Designing an antibody against a DUF695 domain protein

A lone tryptophan, set in a strand just after a pair of glutamates, is the landmark of this acidic site on a DUF695 domain-containing protein from Rathayibacter. The binder is an antibody Fv. All structures here are predictions, and the effect of each replacement is deduced from the modelled interface rather than measured.

Target sequence: MSETFLEIHVPLTREPGAPEQADDDEYLFPWIDEIETLLAELEGPVEEYDSGEEWANADGEPEYLFFVTGGTEAELAAVARSVALLPSVPTGVYATMNDSAGETGEGAPVDIGL

Starting design: VH: QVQLQQSGPELVRPGASVKMSCKASGYTFTRYSMHWVKQRPGQALEWIGMILTSVGMATLNQKFRGKATLNVDKSSNTAYMQLSSLTSEDSAVYYCARFSFRSGYWGQGTTLTVSS VL: DIQMTQSPASLSASVGETVTITCRASENIGNELTWYQQKQGKSPQLLVYNANNLGEGVPSRFSGSGSGTQFSLKINSLQPEDFGGYFCQHGDNTPTTFGGGTKLEVK

Predicted structure:
């Protein structure tokens, strides 16, 4: 049986006039580290499934994906909601349920109550 | 199946520039970032940087600022890295890689030799 | 930046032995660690993702363990094809960092 997980999609919204190249110490999305810390400190049943990664949606808009597993769909959605409500996190967060046989980002939508 | 095909070996003189390529197939090129990694003989891997292929925005390791420039050509599913002001310290194998949580796809590497 | 400290840098062993390679992260990275094998002259090949999940087609004599800041790769009953390089990687995001690598040589 394939392993299931929730993909938490956070928009990487580019500011007008942003440089085409940046040093790693000038990375413009400080919420990535904040979210990764939150997920690494979960005490179950939901836990971090993998490190996050950059991805682009069907419209070519870049997103950062976070992956969580364990718990029920409702518990996974609650974690995604907590991520979306962090003050530094941009609007437009959404979640999809996927499994290890599926393509990244092509999971089924999950309502996280925003 | 995912494949990253890199350009052939380069032999160049100090002070020159070189541009190497990484052509992707077997997946939607603009869905994933592309990373570049340096490996000198017998040494550890060094992350150079990555490019968001969908929008052409790159992030570089500060160590490679002014040395490396990353670009993409979406119409040919190809990522490029240019290295400038070459010295013998730049002699290495350079990999492109697509990192994903359950997979790491690497090109075959491009060997750069900087020789006077 | 998160620093990955890998040990040992080199290791000699015989076919049939069991060996362990370790990586330490400078801060808590949860389970965000990948192990690769790299044979001489070849590109890296994934062995373990998420600290303890075997990659597709990877023999069961390989296993990964750990979380937080301490991680290990264990190879039970070494085979001749297991000699070569091994390294860990933190994250598949920006920035990513690599351990210093371990050269596993036949004794």
């Amino acid at each position: 049986m394939s392993e299931t997980f929730l993909e938490i999609h956070v928009p990487l919204t580019r500011e007008p006039g942003a440089p085409e190249q940046a040093d790693d110490d000038e990375y413009l999305f400080p919420w990535i580290d904040e979210i990764e810390t939150l997920l690494a400190e979960l005490e179950g049943p939901v836990e971090e499934y993998d490190s996050g990664e950059e991805w682009a949606n069907a419209d070519g808009e870049p997103e950062y994906l976070f992956f969580v597993t364990g718990g029920t769909e409702a518990e996974l959605a609650a974690v995604a909601r907590s991520v979306a409500l962090l003050p530094s996190v941009p609007t437009g967060v959404y979640a999809t349920m996927n499994d290890s046989a599926g393509e990244t980002g092509e999971g089924a939508p999950v309502d996280i109550g925003l | 199946q995912v494949q990253l095909q890199q350009s052939g070996p380069e032999l160049v003189r100090p002070g020159a520039s070189v541009k190497m390529s990484c052509k992707a197939s077997g997946y939607t090129f603009t869905r994933y970032s592309m990373h570049w990694v340096k490996q000198r003989p017998g040494q550890a891997l060094e992350w150079i940087g990555m490019i968001l292929t969908s929008v052409g925005m790159a992030t570089l390791n500060q160590k490679f600022r002014g040395k490396a420039t990353l670009n993409v050509d979406k119409s040919s599913n190809t990522a490029y890295m240019q290295l400038s002001s070459l010295t013998s310290e730049d002699s290495a194998v350079y990999y492109c890689a697509r990192f994903s949580f359950r997979s790491g796809y690497w090109g075959q590497g491009t060997t750069l030799t900087v020789s006077s | 930046d998160i620093q990955m400290t890998q040990s040992p840098a080199s290791l000699s062993a015989s076919v049939g032995e069991t060996v362990t390679i370790t990586c330490r992260a400078s801060e808590n990275i949860g389970n965000e660690l990948t192990w690769y094998q790299q044979k001489q002259g070849k590109s890296p090949q994934l062995l373990v993702y998420n600290a303890n999940n075997l990659g597709e087609g990877v023999p069961s004599r390989f296993s990964g363990s750990g979380s937080g800041t301490q991680f290990s790769l264990k190879i039970n009953s070494l085979q001749p094809e297991d000699f070569g390089g091994y390294f860990c990687q933190h994250g598949d995001n920006t920035p990513t960092t690599f351990g210093g690598g371990t050269k596993l040589e036949v004794k």

Numbering runs sequentially along each chain. Binder residues are marked VH or VL, and unmarked residues belong to the target. Each candidate is built on, and compared with, the best design so far.

1. VL N93I is predicted to leave binding about the same. In CDR-L3, VL Asn93 rests against Tyr64 and hydrogen-bonds to it, whereas isoleucine has no polar group and only grazes Gly52 and Tyr64. That bond seems dispensable. The starting design stays.

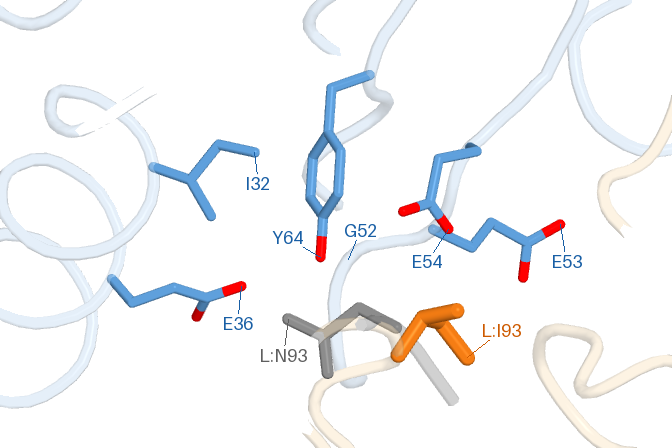
VL N93I near Gly52 and Tyr64, with the old side chain gray, the new one orange and target residues blue. Each close-up shows one of several predicted models, with close polar atoms joined by dashes; a bond that most other predictions lack is treated as absent in the text.

2. VH R31V is predicted to weaken binding. In CDR-H1, VH Arg31 lies against Trp55 and pairs backbone to backbone with Ala56. Valine instead meets Glu53 and pairs with Glu54, while VH Tyr32 loses Trp55. A side chain that branches so near the backbone may suit the original pairing poorly. It is discarded.

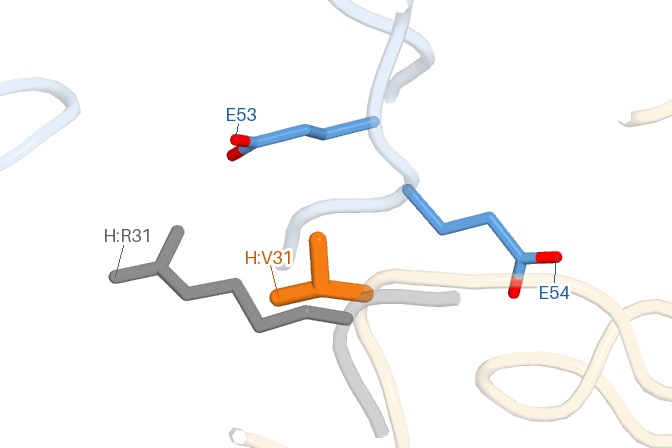
VH R31V near Glu53 and Glu54, with the old binder laid onto the new pose.

3. For VL E32Q + VL G91S, the prediction is weaker binding. Glutamine removes a CDR-L1 negative charge close to Glu36 and Glu48, and the CDR-L3 serine adds a hydrogen bond to Ser51. Both look helpful, but VL Thr94 loses its contact with Tyr27 and its bond to Glu54, which may outweigh them. Neither is kept.

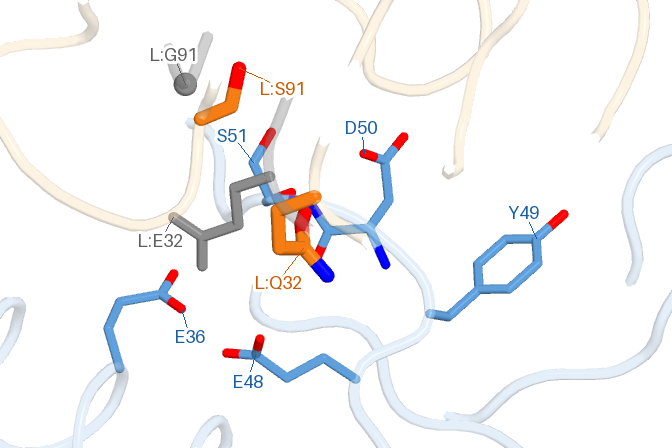
VL E32Q + VL G91S near Glu36, Glu48, Asp50 and Ser51.

4. VH R31E + VL D92H is predicted to weaken binding greatly. The model cannot place this binder reliably, so its contacts are unknown. Glutamate reverses the charge of VH Arg31 against an acidic surface, and histidine replaces a CDR-L3 aspartate bonded to Ser51. Repulsion is plausible, but either replacement could be responsible. Both are dropped.

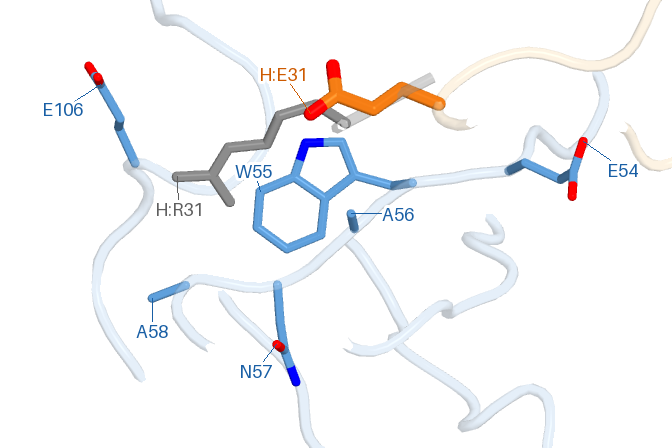
VH R31E near Trp55, Ala56 and Glu106.

5. A large predicted weakening of binding follows VH H35N + VH L52P, and no dependable pose emerges. Beforehand, VH His35 in CDR-H1 only brushes Glu54, while VH Leu52 in CDR-H2 lies against Glu54 and Pro62. Proline may distort that loop, though the two effects cannot be separated. The starting design stands.

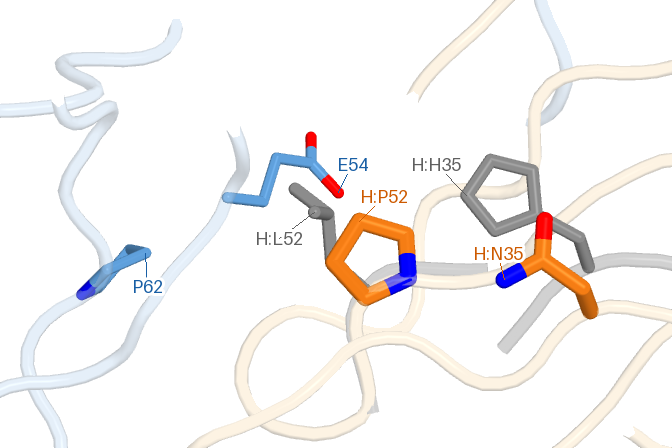
VH H35N + VH L52P near Glu54 and Pro62.

6. With VL E32Y, predicted binding is essentially unchanged. Tyrosine removes the like-charge pairing and settles against Glu36, but the pose shifts. VH Arg31 and VH Tyr32 leave Trp55, bonding instead to Glu54 and Glu53 respectively. Gains and losses may cancel, and the tyrosine is not adopted.

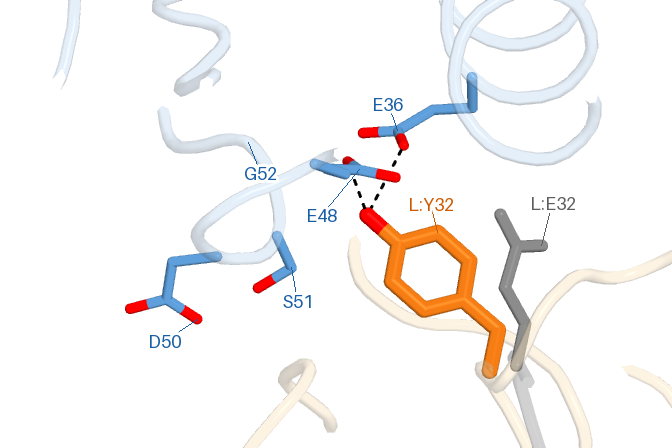
VL E32Y near Glu36, Glu48 and Ser51, with the old binder laid onto the new pose.

7. VH S33P is predicted to strengthen binding. This CDR-H1 serine scarcely reaches Glu54, whereas the proline ring sits against it, although VL Glu32 loses contact with Glu48. Proline probably fills a small gap and may also stiffen the loop. This becomes the best design so far.

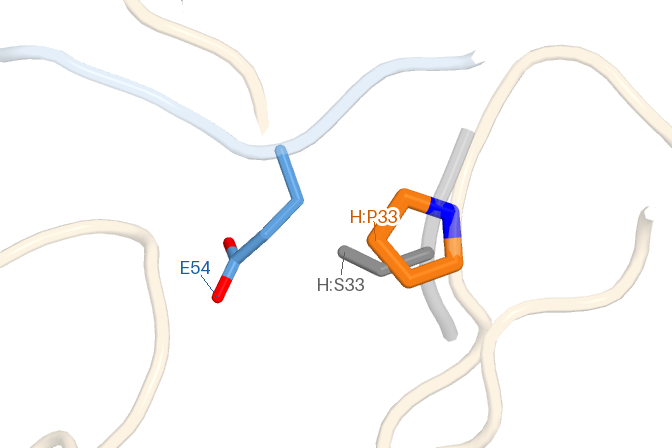
VH S33P beside Glu54.

8. VL E32Y + VL T94K makes no clear difference to predicted binding. Tyrosine now lies on Asp50 and Ser51 and bonds to their backbone. In CDR-L3, lysine trades threonine's Tyr27 contact and Glu54 hydrogen bonds for a salt bridge to Glu54. Meanwhile VL Asn50 leaves Asp50 and VL Asp92 loses its bond to Ser51, perhaps offsetting the gains. The pair is set aside.

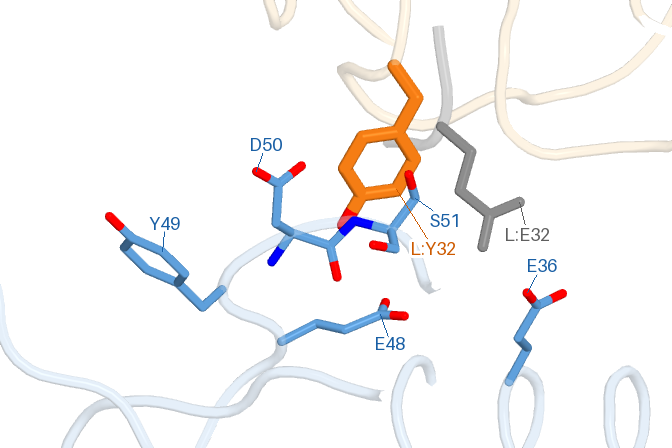
VL E32Y near Glu48, Asp50 and Ser51.

9. Binding is predicted to weaken with VH F101N + VL N50W. In CDR-H3, VH Phe101 nestles among Phe5, Tyr49, Asp50 and Phe67. Asparagine keeps the backbone bond to Glu53 and bonds to Asp50, but gives up the aromatic neighbours. The CDR-L2 tryptophan reaches Phe5, Tyr49 and Ser100, while VH Arg102 loses Ser100. A ring supplied from another loop seems an inadequate substitute, and neither replacement survives.

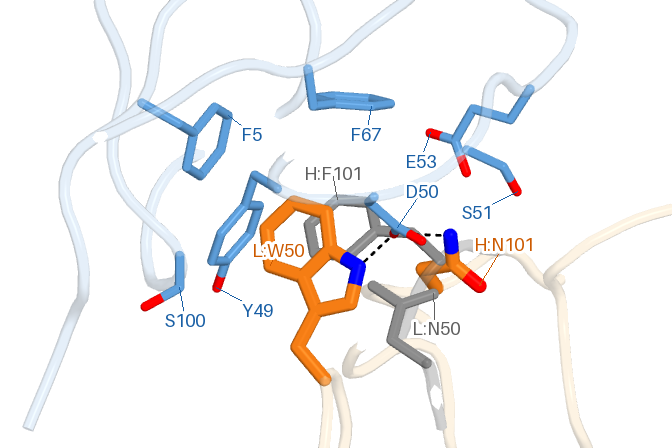
VH F101N + VL N50W near Phe5, Tyr49, Asp50 and Phe67.

10. VH T59L + VL E32F is predicted to strengthen binding. In CDR-H2, leucine retains the contact with Tyr27 and exchanges Asp24 for Asp23. Phenylalanine removes the charge near Glu36 and Glu48 and spreads across Glu48, Asp50 and Ser51. Framework residue VH Arg65 also gains a salt bridge to Glu26. Charge relief alone is an unlikely explanation, since glutamine and tyrosine brought no gain in their candidates. The credit cannot be divided, and both replacements go forward.

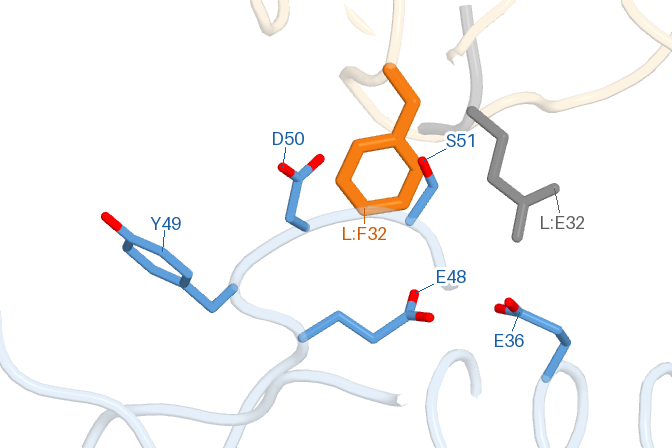
VL E32F near Glu48, Asp50 and Ser51.

11. Predicted binding holds roughly steady with VH L59Y + VH F101H. Tyrosine keeps Tyr27 and reaches Ala22 and Glu26, while the VH Arg65 bridge to Glu26 disappears. Histidine keeps Asp50 but loses Tyr49. Its flat ring may stand in for phenylalanine, or the tyrosine may mask a loss. Neither is retained.

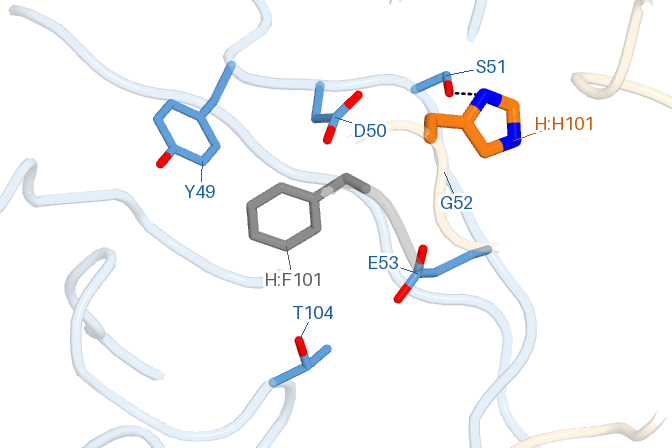
VH F101H near Tyr49, Asp50 and Glu53.

12. VH V55F + VH A58H, both in CDR-H2, is predicted to weaken binding sharply. Phenylalanine touches Pro62 as valine does. VH Ala58, however, rests on Gln21 and pairs its backbone with Glu20 and Ala22; histidine loses all this and merely skims Asp25. Its bulk probably prevents the close approach that backbone pairing needs, though it is not tested alone. Both are rejected.

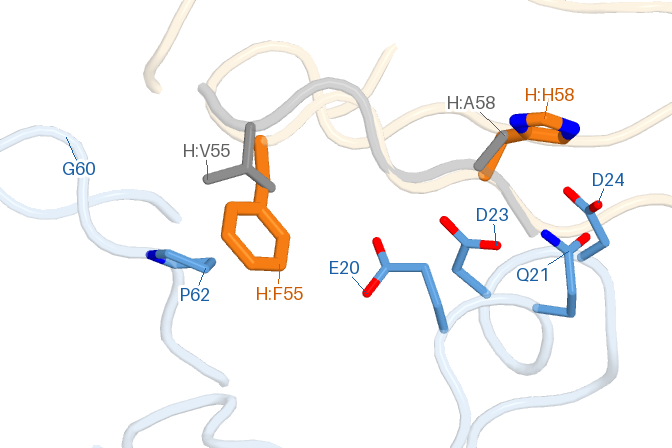
VH V55F + VH A58H near Glu20, Gln21 and Pro62.

13. For VH G56I + VH A58P, binding is predicted to weaken severely. The CDR-H2 glycine hardly meets Glu20, and isoleucine finds no lasting partner. Proline, which lacks a backbone NH, loses the pairing with Glu20 and Ala22 and only brushes Gln21. Losing that pairing again suggests it matters, although replacing glycine may also strain the loop. The pair is abandoned.

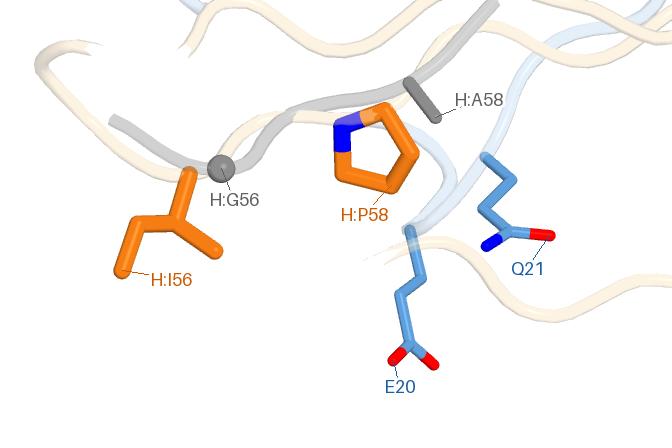
VH G56I + VH A58P near Glu20 and Gln21.

14. VH R31S + VL D92P has little effect on predicted binding. Serine preserves the Trp55 contact and Ala56 pairing, but forfeits Asn57, Ala58 and the salt bridge that arginine by now makes with Glu106. Proline removes a negative charge near Asp50 and Glu53, and VL Asn93 takes over the bond to Ser51. Arginine thus seems replaceable here, though the two changes may compensate. The best design so far is unchanged.

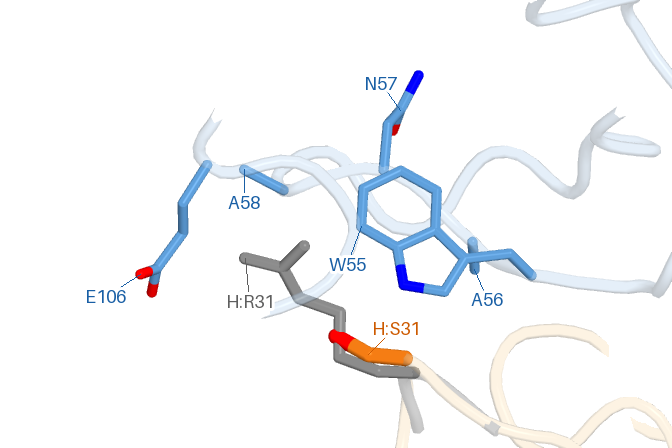
VH R31S near Trp55, Ala56 and Glu106.

15. Stronger binding is predicted for VH R102K + VL T94R. The CDR-H3 lysine keeps arginine's contact with Ser100 and its bond to the Gly102 backbone, losing the bond to Ser100. VL Arg94 turns a hydrogen bond with Glu54 into a salt bridge. Elsewhere, VH Arg98 bridges to Glu103, VH Tyr32 bonds to Thr104 and VL Gly91 to Ser51. Better charge matching may help, but VL Lys94 also reached Glu54 without a net gain, so the cause is uncertain. Both are kept.

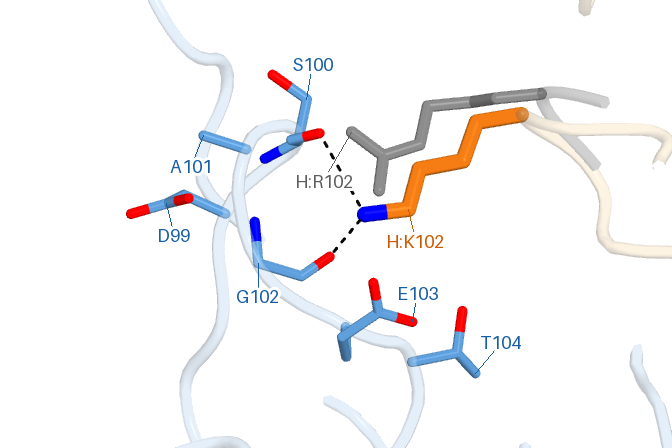
VH R102K near Ser100, Gly102 and Glu103.

Candidate 15 is the best overall, carrying VH S33P + VH T59L + VH R102K + VL E32F + VL T94R. It is predicted to bind much more strongly than the starting design, and its interface is modelled with confidence.

Final design: VH: QVQLQQSGPELVRPGASVKMSCKASGYTFTRYPMHWVKQRPGQALEWIGMILTSVGMALLNQKFRGKATLNVDKSSNTAYMQLSSLTSEDSAVYYCARFSFKSGYWGQGTTLTVSS VL: DIQMTQSPASLSASVGETVTITCRASENIGNFLTWYQQKQGKSPQLLVYNANNLGEGVPSRFSGSGSGTQFSLKINSLQPEDFGGYFCQHGDNRPTTFGGGTKLEVK

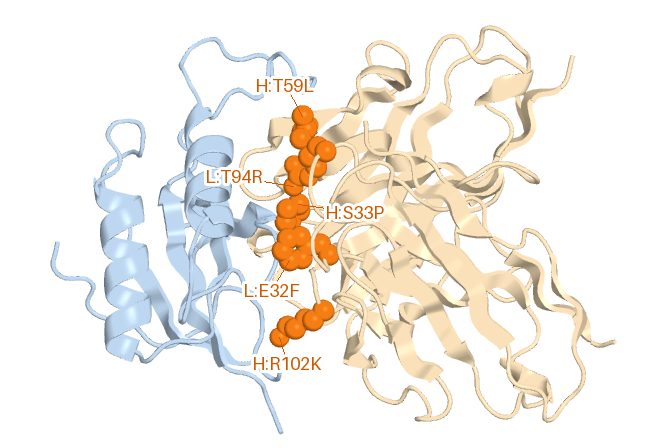
The final complex, with the target pale blue, the binder pale orange and side chains that differ from the start as orange spheres.

The predictions favor a binder that combines backbone pairing with close packing. VH Ala58 pairs with Glu20 and Ala22, and appears to need a small side chain and a free backbone NH. VH position 31 pairs with Ala56 beside Trp55, accepting arginine or apparently serine. Around Glu54, VH Pro33 has the clearest individual support, alongside the retained VH Met50 and VH Leu52. A ring at VH position 101 suits the patch of Phe5, Tyr49 and Phe67. Nonpolar VH Leu59 against Tyr27 and VL Phe32 over Asp50 and Ser51 are favored as a pair, as are positively charged VH Lys102 and VL Arg94. VH Arg31, VH Arg65 and VH Arg98 meet further acidic side chains.

The predictions argue against valine at VH position 31 and, less certainly because they come in pairs, against glutamate there, proline at VH position 52, bulk or proline at VH position 58, and asparagine at VH position 101. They favor new contacts most when the backbone pairings remain intact.